Substitutions in a nanobody against quinol oxidase

The target is quinol oxidase from Pseudomonadota: MALLFAPAPSFGAGPAEGFEAVRGPDGIQRVRVLAGSYFFRPRQIRVAAHSPVELTVVLEPGLISHDFVIDAPKAGITVHETLGEEPRVIRFMPAVPGIFEFYCSKRFLFFESHKDKGMRGVIEVVP

The starting nanobody, numbered sequentially along its chain: QVQLVESGGGSAQPGGSLRLSCAVSGSIFRILDLGWFRQAPGKQRELVARIDSRFGQKNYADSVKGRFTISRDNGWNTVYLQSNSLKPEDSAVYYCNVDVLNDAKRLLEDYWGQGTQVTVSS

Structure prediction before any mutation:
Amino acid sequence: MALLFAPAPSFGAGPAEGFEAVRGPDGIQRVRVLAGSYFFRPRQIRVAAHSPVELTVVLEPGLISHDFVIDAPKAGITVHETLGEEPRVIRFMPAVPGIFEFYCSKRFLFFESHKDKGMRGVIEVVP
Amino acid sequence: QVQLVESGGGSAQPGGSLRLSCAVSGSIFRILDLGWFRQAPGKQRELVARIDSRFGQKNYADSVKGRFTISRDNGWNTVYLQSNSLKPEDSAVYYCNVDVLNDAKRLLEDYWGQGTQVTVSS
């Protein structure tokens, strides 16, 4: 039960511990994310609040269905994208600092969810 | 089944350089991420640098930005940390870490090296 959420990122708690989104000249914070069975990489993404974020999620070839979910409406982040053969560009504007989970919501009957198998990560929003 | 062999540690003067290497071998379907962590006495292990294998995206601890460079060979079997402008506070045991999908079941696993000491004179 206590292990239903991802532990604190294995990279530690310091400000330099996650993958920092690359801020373009247009002010957009960009990261590319690889998805597969049963993972996302990077597992930790660091962005600043109050600036637009663009994640490009690329799915490894395979037969198992996956999606990308962030359910953090109080932070201005609500994302539910089915992943396919084409890269998915996901855009949002984080409203408050915090740590917010992203995960795959898929599961098969009688098996662990993809999230429980490890298909999850965190977005760290800093001020 | 998976082996990480670290090398390149040792002693340096302040302002000097060391190049750490980590060779990865064994039954691996795919390497996902490679990185370097360090641990000084009495401190928690901290990330120094990492690189993802698919996109080559790099990240560094603030304390090493501009001084350290992570890189890899074309085959993704070796990851390097070029450590320039060394300071006494860089003294630590440096650990290589890799995230992989294993060969047998394509399950996510991570592996750590035994560590290599870096000592910078004060």

All structures and outcomes here come from computation, and none is measured by experiment.

1. Once D33G is introduced, the predicted interaction with the target weakens greatly. In the starting design, D33 of CDR1 forms a salt bridge with target R41. Glycine has no charge to offer, which may be why the mutant has no reliable pose. The starting design remains the baseline.

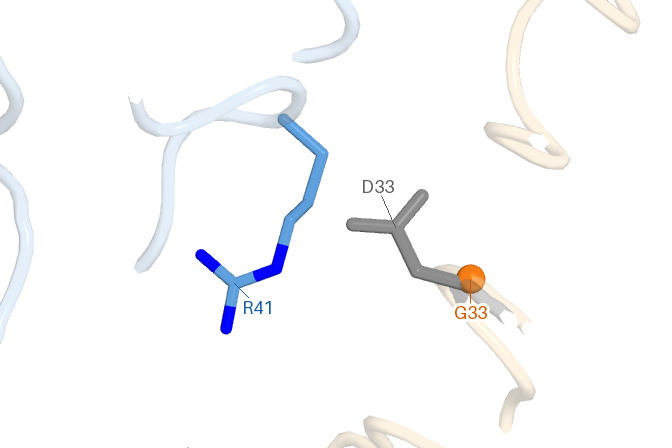
D33G beside target R41, with the old side chain in gray, the new residue in orange and the target in blue. Each close-up shows one of several predicted models, with close polar atoms joined by dashes; the discussion ignores those that don't recur across predictions.

2. If R54V+Q57E+D99W is engineered into the binder, the target is expected to find it a far looser partner. Binder R54 rests against target L34, Q57 hydrogen-bonds to the backbone of target R32, and D99 pairs with target R41. The mutant cannot be placed with confidence. Trading a salt bridge for a bulky indole is a plausible cause, but no substitution is isolated.

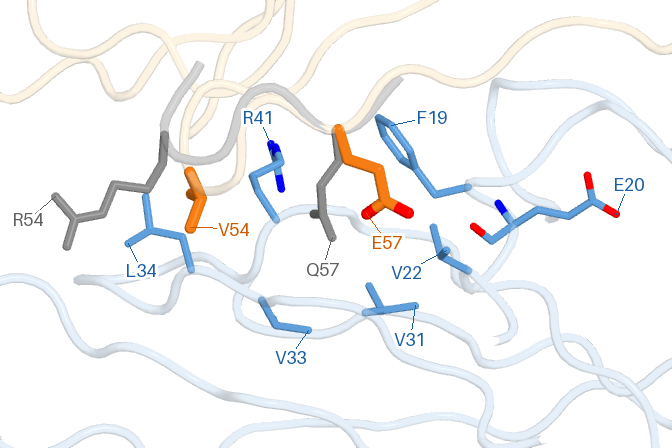
Q57E and R54V, with target F19, V31, V33 and L34.

3. In terms of predicted binding, D33G+L34M+R54E makes the binder superior to the baseline. The pose shifts: G33 gives up the salt bridge and grazes target P15 and A16, M34 brushes target P15, and E54 still lies against target L34. Binder R50 gains a hydrogen bond to the backbone of target G18, while N59 moves its bond from there to the backbone of target E20. Since D33G alone does badly, its effect seems to depend on its companions. All three substitutions enter the baseline.

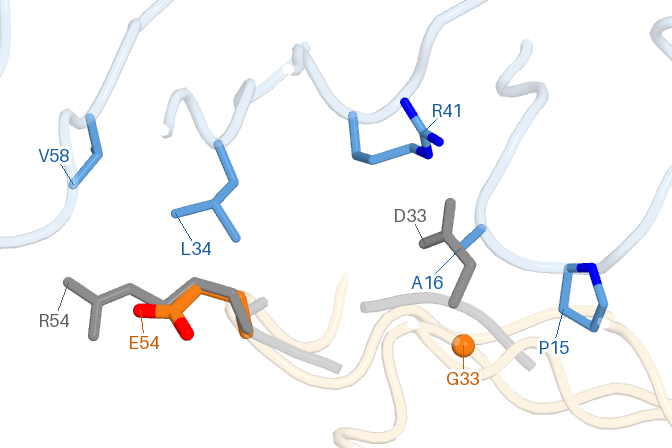
R54E and D33G, with target P15, A16, L34 and R41.

4. The D99E mutant shows much poorer computed binding. In the baseline, D99 of CDR3 sits against target P15 and A16, whereas the longer glutamate forms a salt bridge with target R41. The binder shifts, R50 loses its bond to target G18, and binder D62 approaches the like-charged target E20. These costs apparently outweigh the new ion pair.

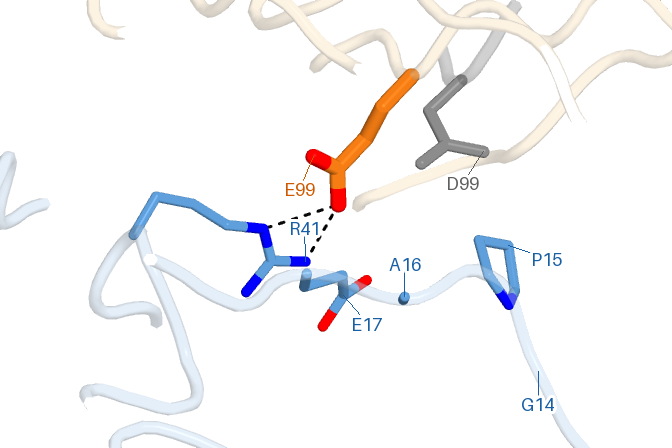
D99E, with target P15, A16, E17 and R41.

5. According to the prediction, G33Y+D99F+R106S binds far worse than the baseline. Binder G33 and D99 both face target P15 and A16, while R106 only skims target Y38. No dependable pose emerges, perhaps because two aromatic rings crowd the same target loop.

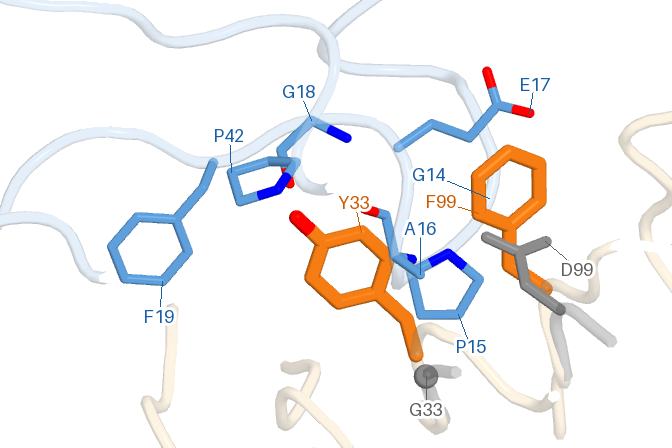
D99F and G33Y, with target G14 through F19.

6. Once D99E+R106P+D110L is introduced, the modelled interaction strengthens. Binder E99 lies along target G14 to A16, hydrogen-bonds to the backbone of target A16 and E17, and forms a salt bridge with target R41, despite the nearby negative charge of E17. Binder L110 meets target G14, where aspartate made no lasting contact, and P106 lightly touches target S37 and Y38. Binder R50 also gains a bond to the backbone of target G14. D99E alone does badly, so the other CDR3 changes probably help the glutamate fit without displacing the binder. This mutant becomes the baseline.

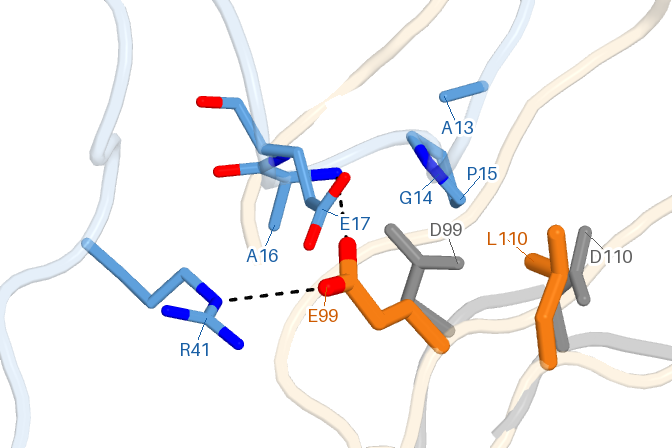
D99E and D110L, with target A13 through E17 and R41.

7. If R30K+G33R+K58F is built in, the target is predicted to find the binder a much looser partner. Binder R30 pairs with target E60, G33 sits by target P15 and A16, and K58 grazes target F19. The mutant's placement is uncertain. Lysine keeps the charge at position 30, so a likelier cause is a long arginine in the space of a glycine.

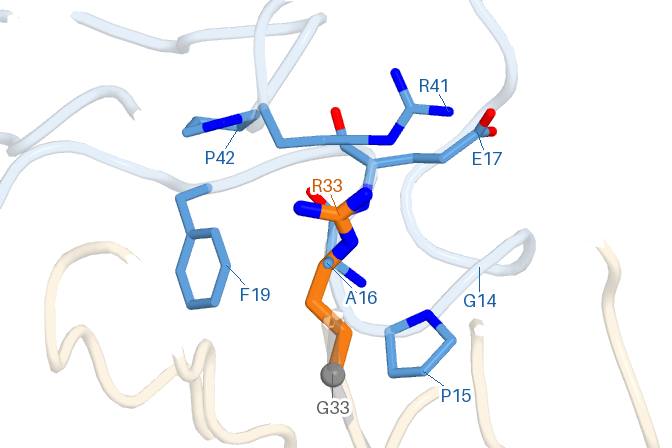
G33R, with target P15, A16, F19 and R41.

8. In modelled binding, G33D+M34L+L108R makes the binder far inferior to the baseline. It restores two starting CDR1 residues and replaces a leucine in slight contact with target E17 and R41. No trustworthy pose results. The original CDR1 may no longer suit the altered binder, though the arginine could also contribute.

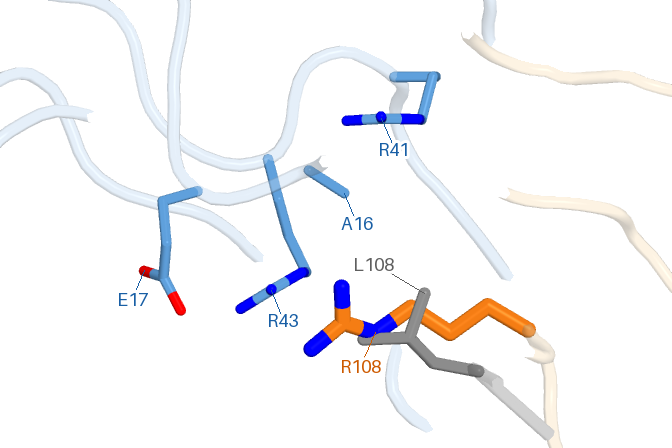
L108R, with target A16, E17, R41 and R43.

9. The F55E+E99R+L108H mutant shows much poorer predicted binding. Binder F55 covers a strand patch formed by target R32, V33, L34 and V58, E99 pairs with target R41, and L108 lies at the edge of that arginine. The model finds no convincing arrangement. A carboxylate on a largely nonpolar patch and an arginine facing another arginine are both likely liabilities.

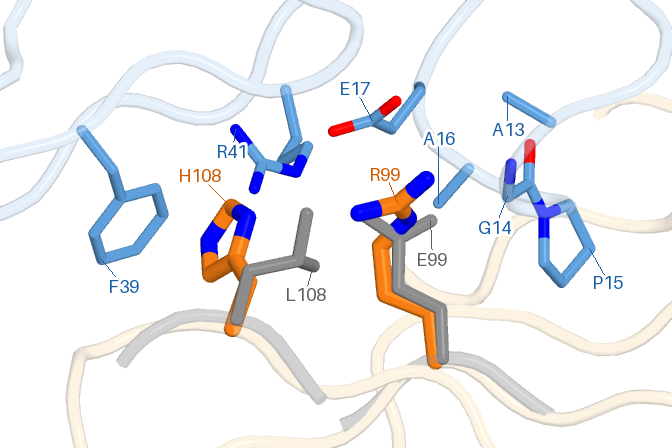
E99R and L108H, with target P15, E17, F39 and R41.

10. According to the prediction, G35L+N59V+L110F binds far worse than the baseline. Binder G35 and L110 border target P15 and G14, respectively, and N59 bonds to the backbone of target E20. The pose is unresolved. A valine side chain cannot hydrogen-bond, and the two larger residues may crowd the target loop.

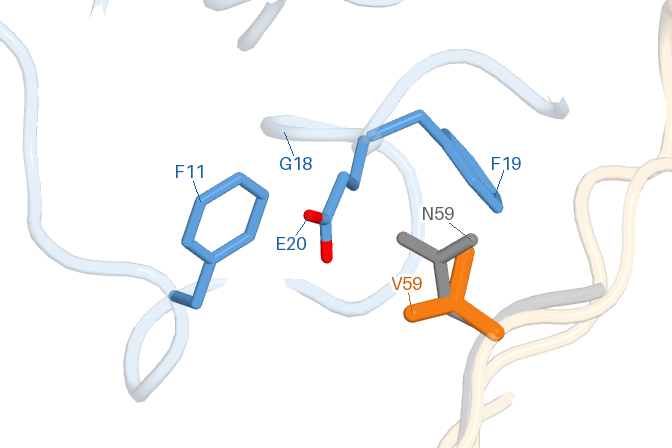
N59V, with target F11, G18, F19 and E20.

11. Once G33E+Q57M+L110D is introduced, the computed interaction weakens sharply. Methionine lacks the amide of binder Q57, a residue that bonds to the backbone of target R32. The other substitutions put acids beside target G14 to A16, in a loop that already carries E17. Any of these could explain the lack of a credible pose.

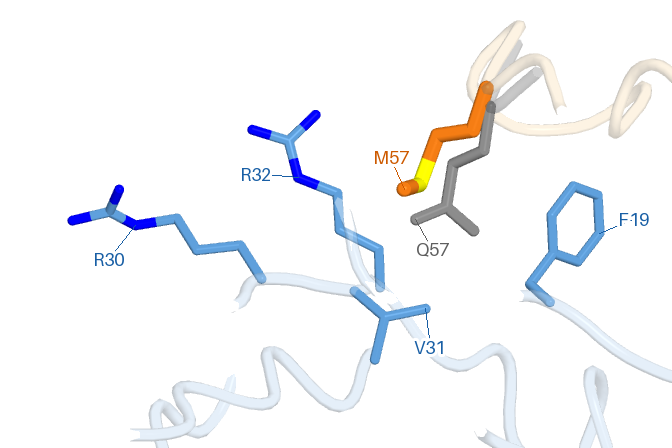
Q57M, with target F19, R30, V31 and R32.

12. If R30Q+F55L+N97D is engineered in, the target is expected to find the binder a far looser partner. Binder R30 loses the charge that pairs with target E60, F55 loses its ring, and N97 becomes an acid next to target P15. With no reliable structure for the mutant, the blame cannot be apportioned.

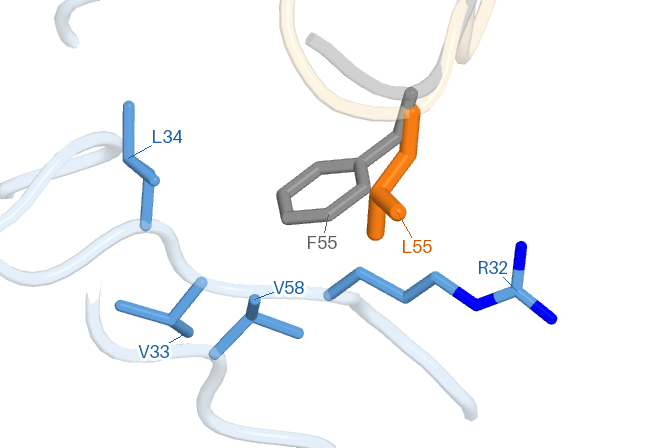
F55L, with target R32, V33, L34 and V58.

13. In predicted binding, F55Y makes the binder far inferior to the baseline. The only addition is a hydroxyl on the ring that contacts target R32, V33, L34 and V58, yet the complex can no longer be modelled confidently. The inference is that this patch has little tolerance for extra bulk or polarity at the ring's tip.

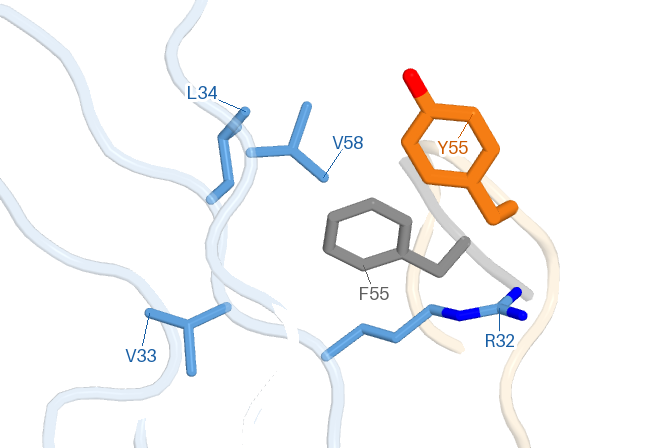
F55Y, with target R32, V33, L34 and V58.

14. The K105E mutant shows better computed binding. Neither residue at this CDR3 position makes lasting contact with the target. Elsewhere, binder F37 gains contact with target A13, and R50 loses its bond to target G14. The contacts do not clearly explain the gain. K105E joins the baseline.

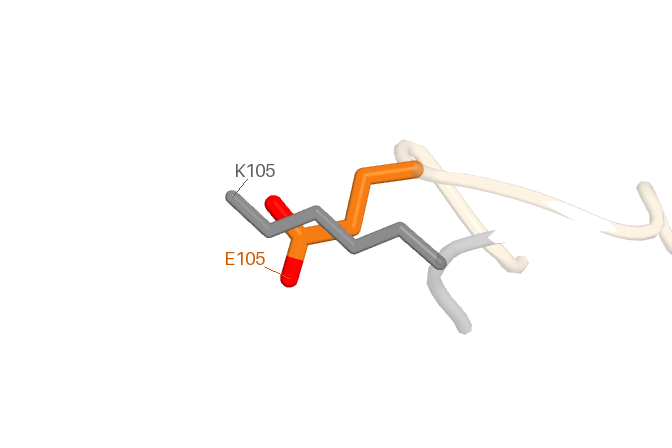
K105E, with no target residue close enough to be drawn.

15. According to the prediction, F29S+G33D+M34L binds far worse than the baseline. Binder position 29 stays off the interface, D33 leans on target F19, and position 34 loses its light touch on target P15. The pose shifts, bringing binder L32 onto target F39 and R41, but F37 leaves target A13, and R50 loses target P15 and its bond to target G18. As in mutant 8, the original CDR1 pair seems ill suited to the altered binder.

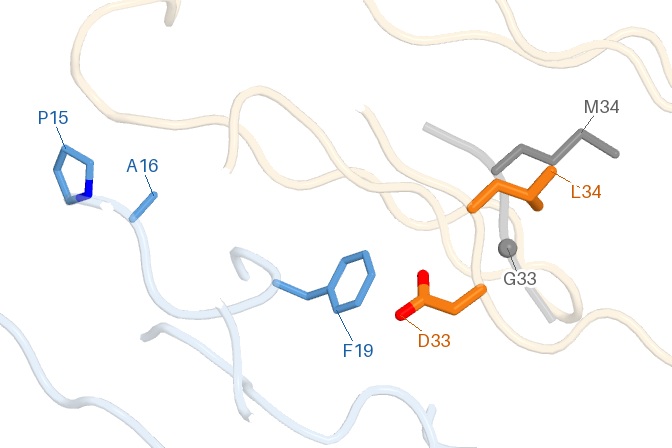
G33D and M34L, with target P15, A16 and F19.

16. Once G33S+L107V+L108R is introduced, the predicted interaction weakens. Binder S33 hydrogen-bonds to target R41, while V107 loses the leucine's slight contact with target S37 to F39. Binder R108 trades contact with target R41 for a salt bridge to target E17 and a bond to the backbone of target F40, but nears the positive target R43. The binder shifts, and F37 and R50 lose the same contacts as in mutant 15. The new polar bonds apparently do not compensate.

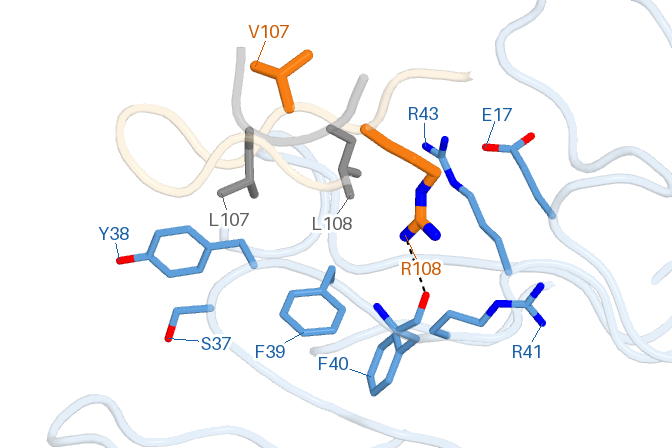
L108R and L107V, with target E17, F39, F40, R41 and R43.

17. If G33V is built in, the target is predicted to find the binder a much looser partner. Valine presses against target A16, which glycine only grazes, and the pose moves. Binder F37 and R50 lose contact with target A13 and P15, respectively, and N97 loses its bond to the backbone of target A13. This single substitution suggests that the baseline pose leaves little room at position 33.

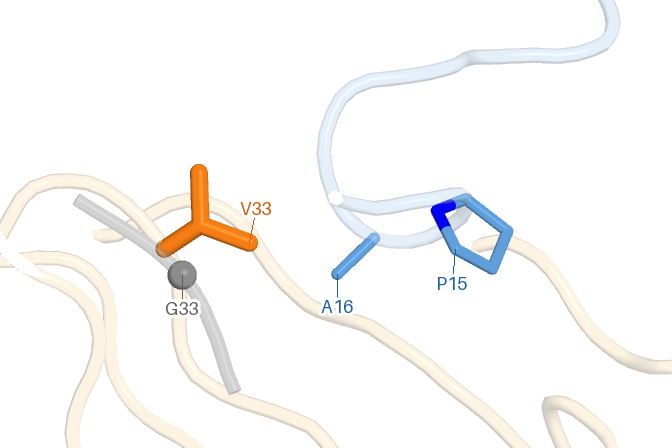
G33V, with target P15 and A16.

18. In modelled binding, Q57E+K58Y+E99F makes the binder far inferior to the baseline. Binder Q57 and K58 both lie by target F19, and E99 ties the backbone of target A16 and E17 to target R41. The mutant has no well-defined pose. Phenylalanine cannot supply those polar bonds, although the CDR2 changes may also matter.

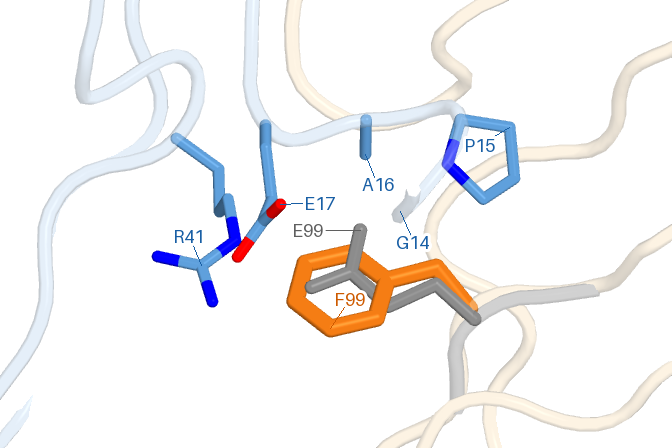
E99F, with target G14 through E17 and R41.

The best design is mutant 14, which carries D33G+L34M+R54E+D99E+K105E+R106P+D110L. It is predicted to bind far better than the start, with a confidently modelled interface.

Its sequence is: QVQLVESGGGSAQPGGSLRLSCAVSGSIFRILGMGWFRQAPGKQRELVARIDSEFGQKNYADSVKGRFTISRDNGWNTVYLQSNSLKPEDSAVYYCNVEVLNDAEPLLELYWGQGTQVTVSS

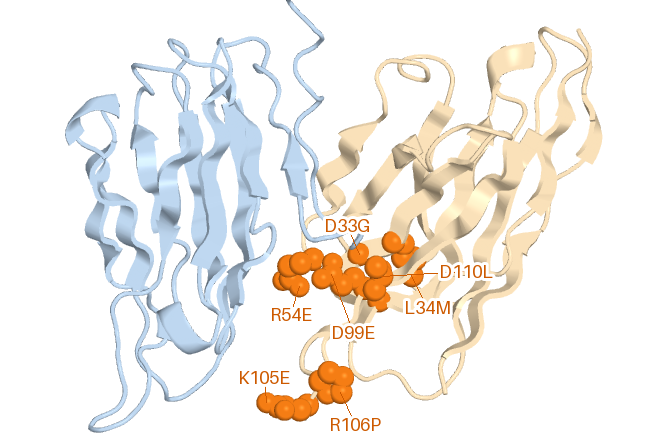
The final complex, with the target in pale blue, the binder in pale orange and the side chains that differ from the start as orange spheres.

On the target's strands, the predictions favor phenylalanine at binder position 55, against target R32, V33, L34 and V58. Beside it, they favor the amides Q57 and N59 for bonding to the backbone of target R32 and E20. Along the target loop from F11 to E17, they favor R50, N97 and a glutamate at 99 that reaches both the loop backbone and target R41. Nonpolar binder residues surround these: F37, L110 and W112 at target A13, L101 at target F39, and L108 along target R41. Binder R30 supplies a positive partner for target E60. Many of these positions are never varied alone, so their roles rest mainly on modelled contacts.

In this pose, the predictions favor keeping glycine at 33 and avoiding tyrosine at 55 and aromatic or positive residues at 99. They also disfavor a new salt bridge when it comes with a shift that costs existing contacts along the target loop. Context matters, since D33G and D99E each do badly alone yet both belong to the best design.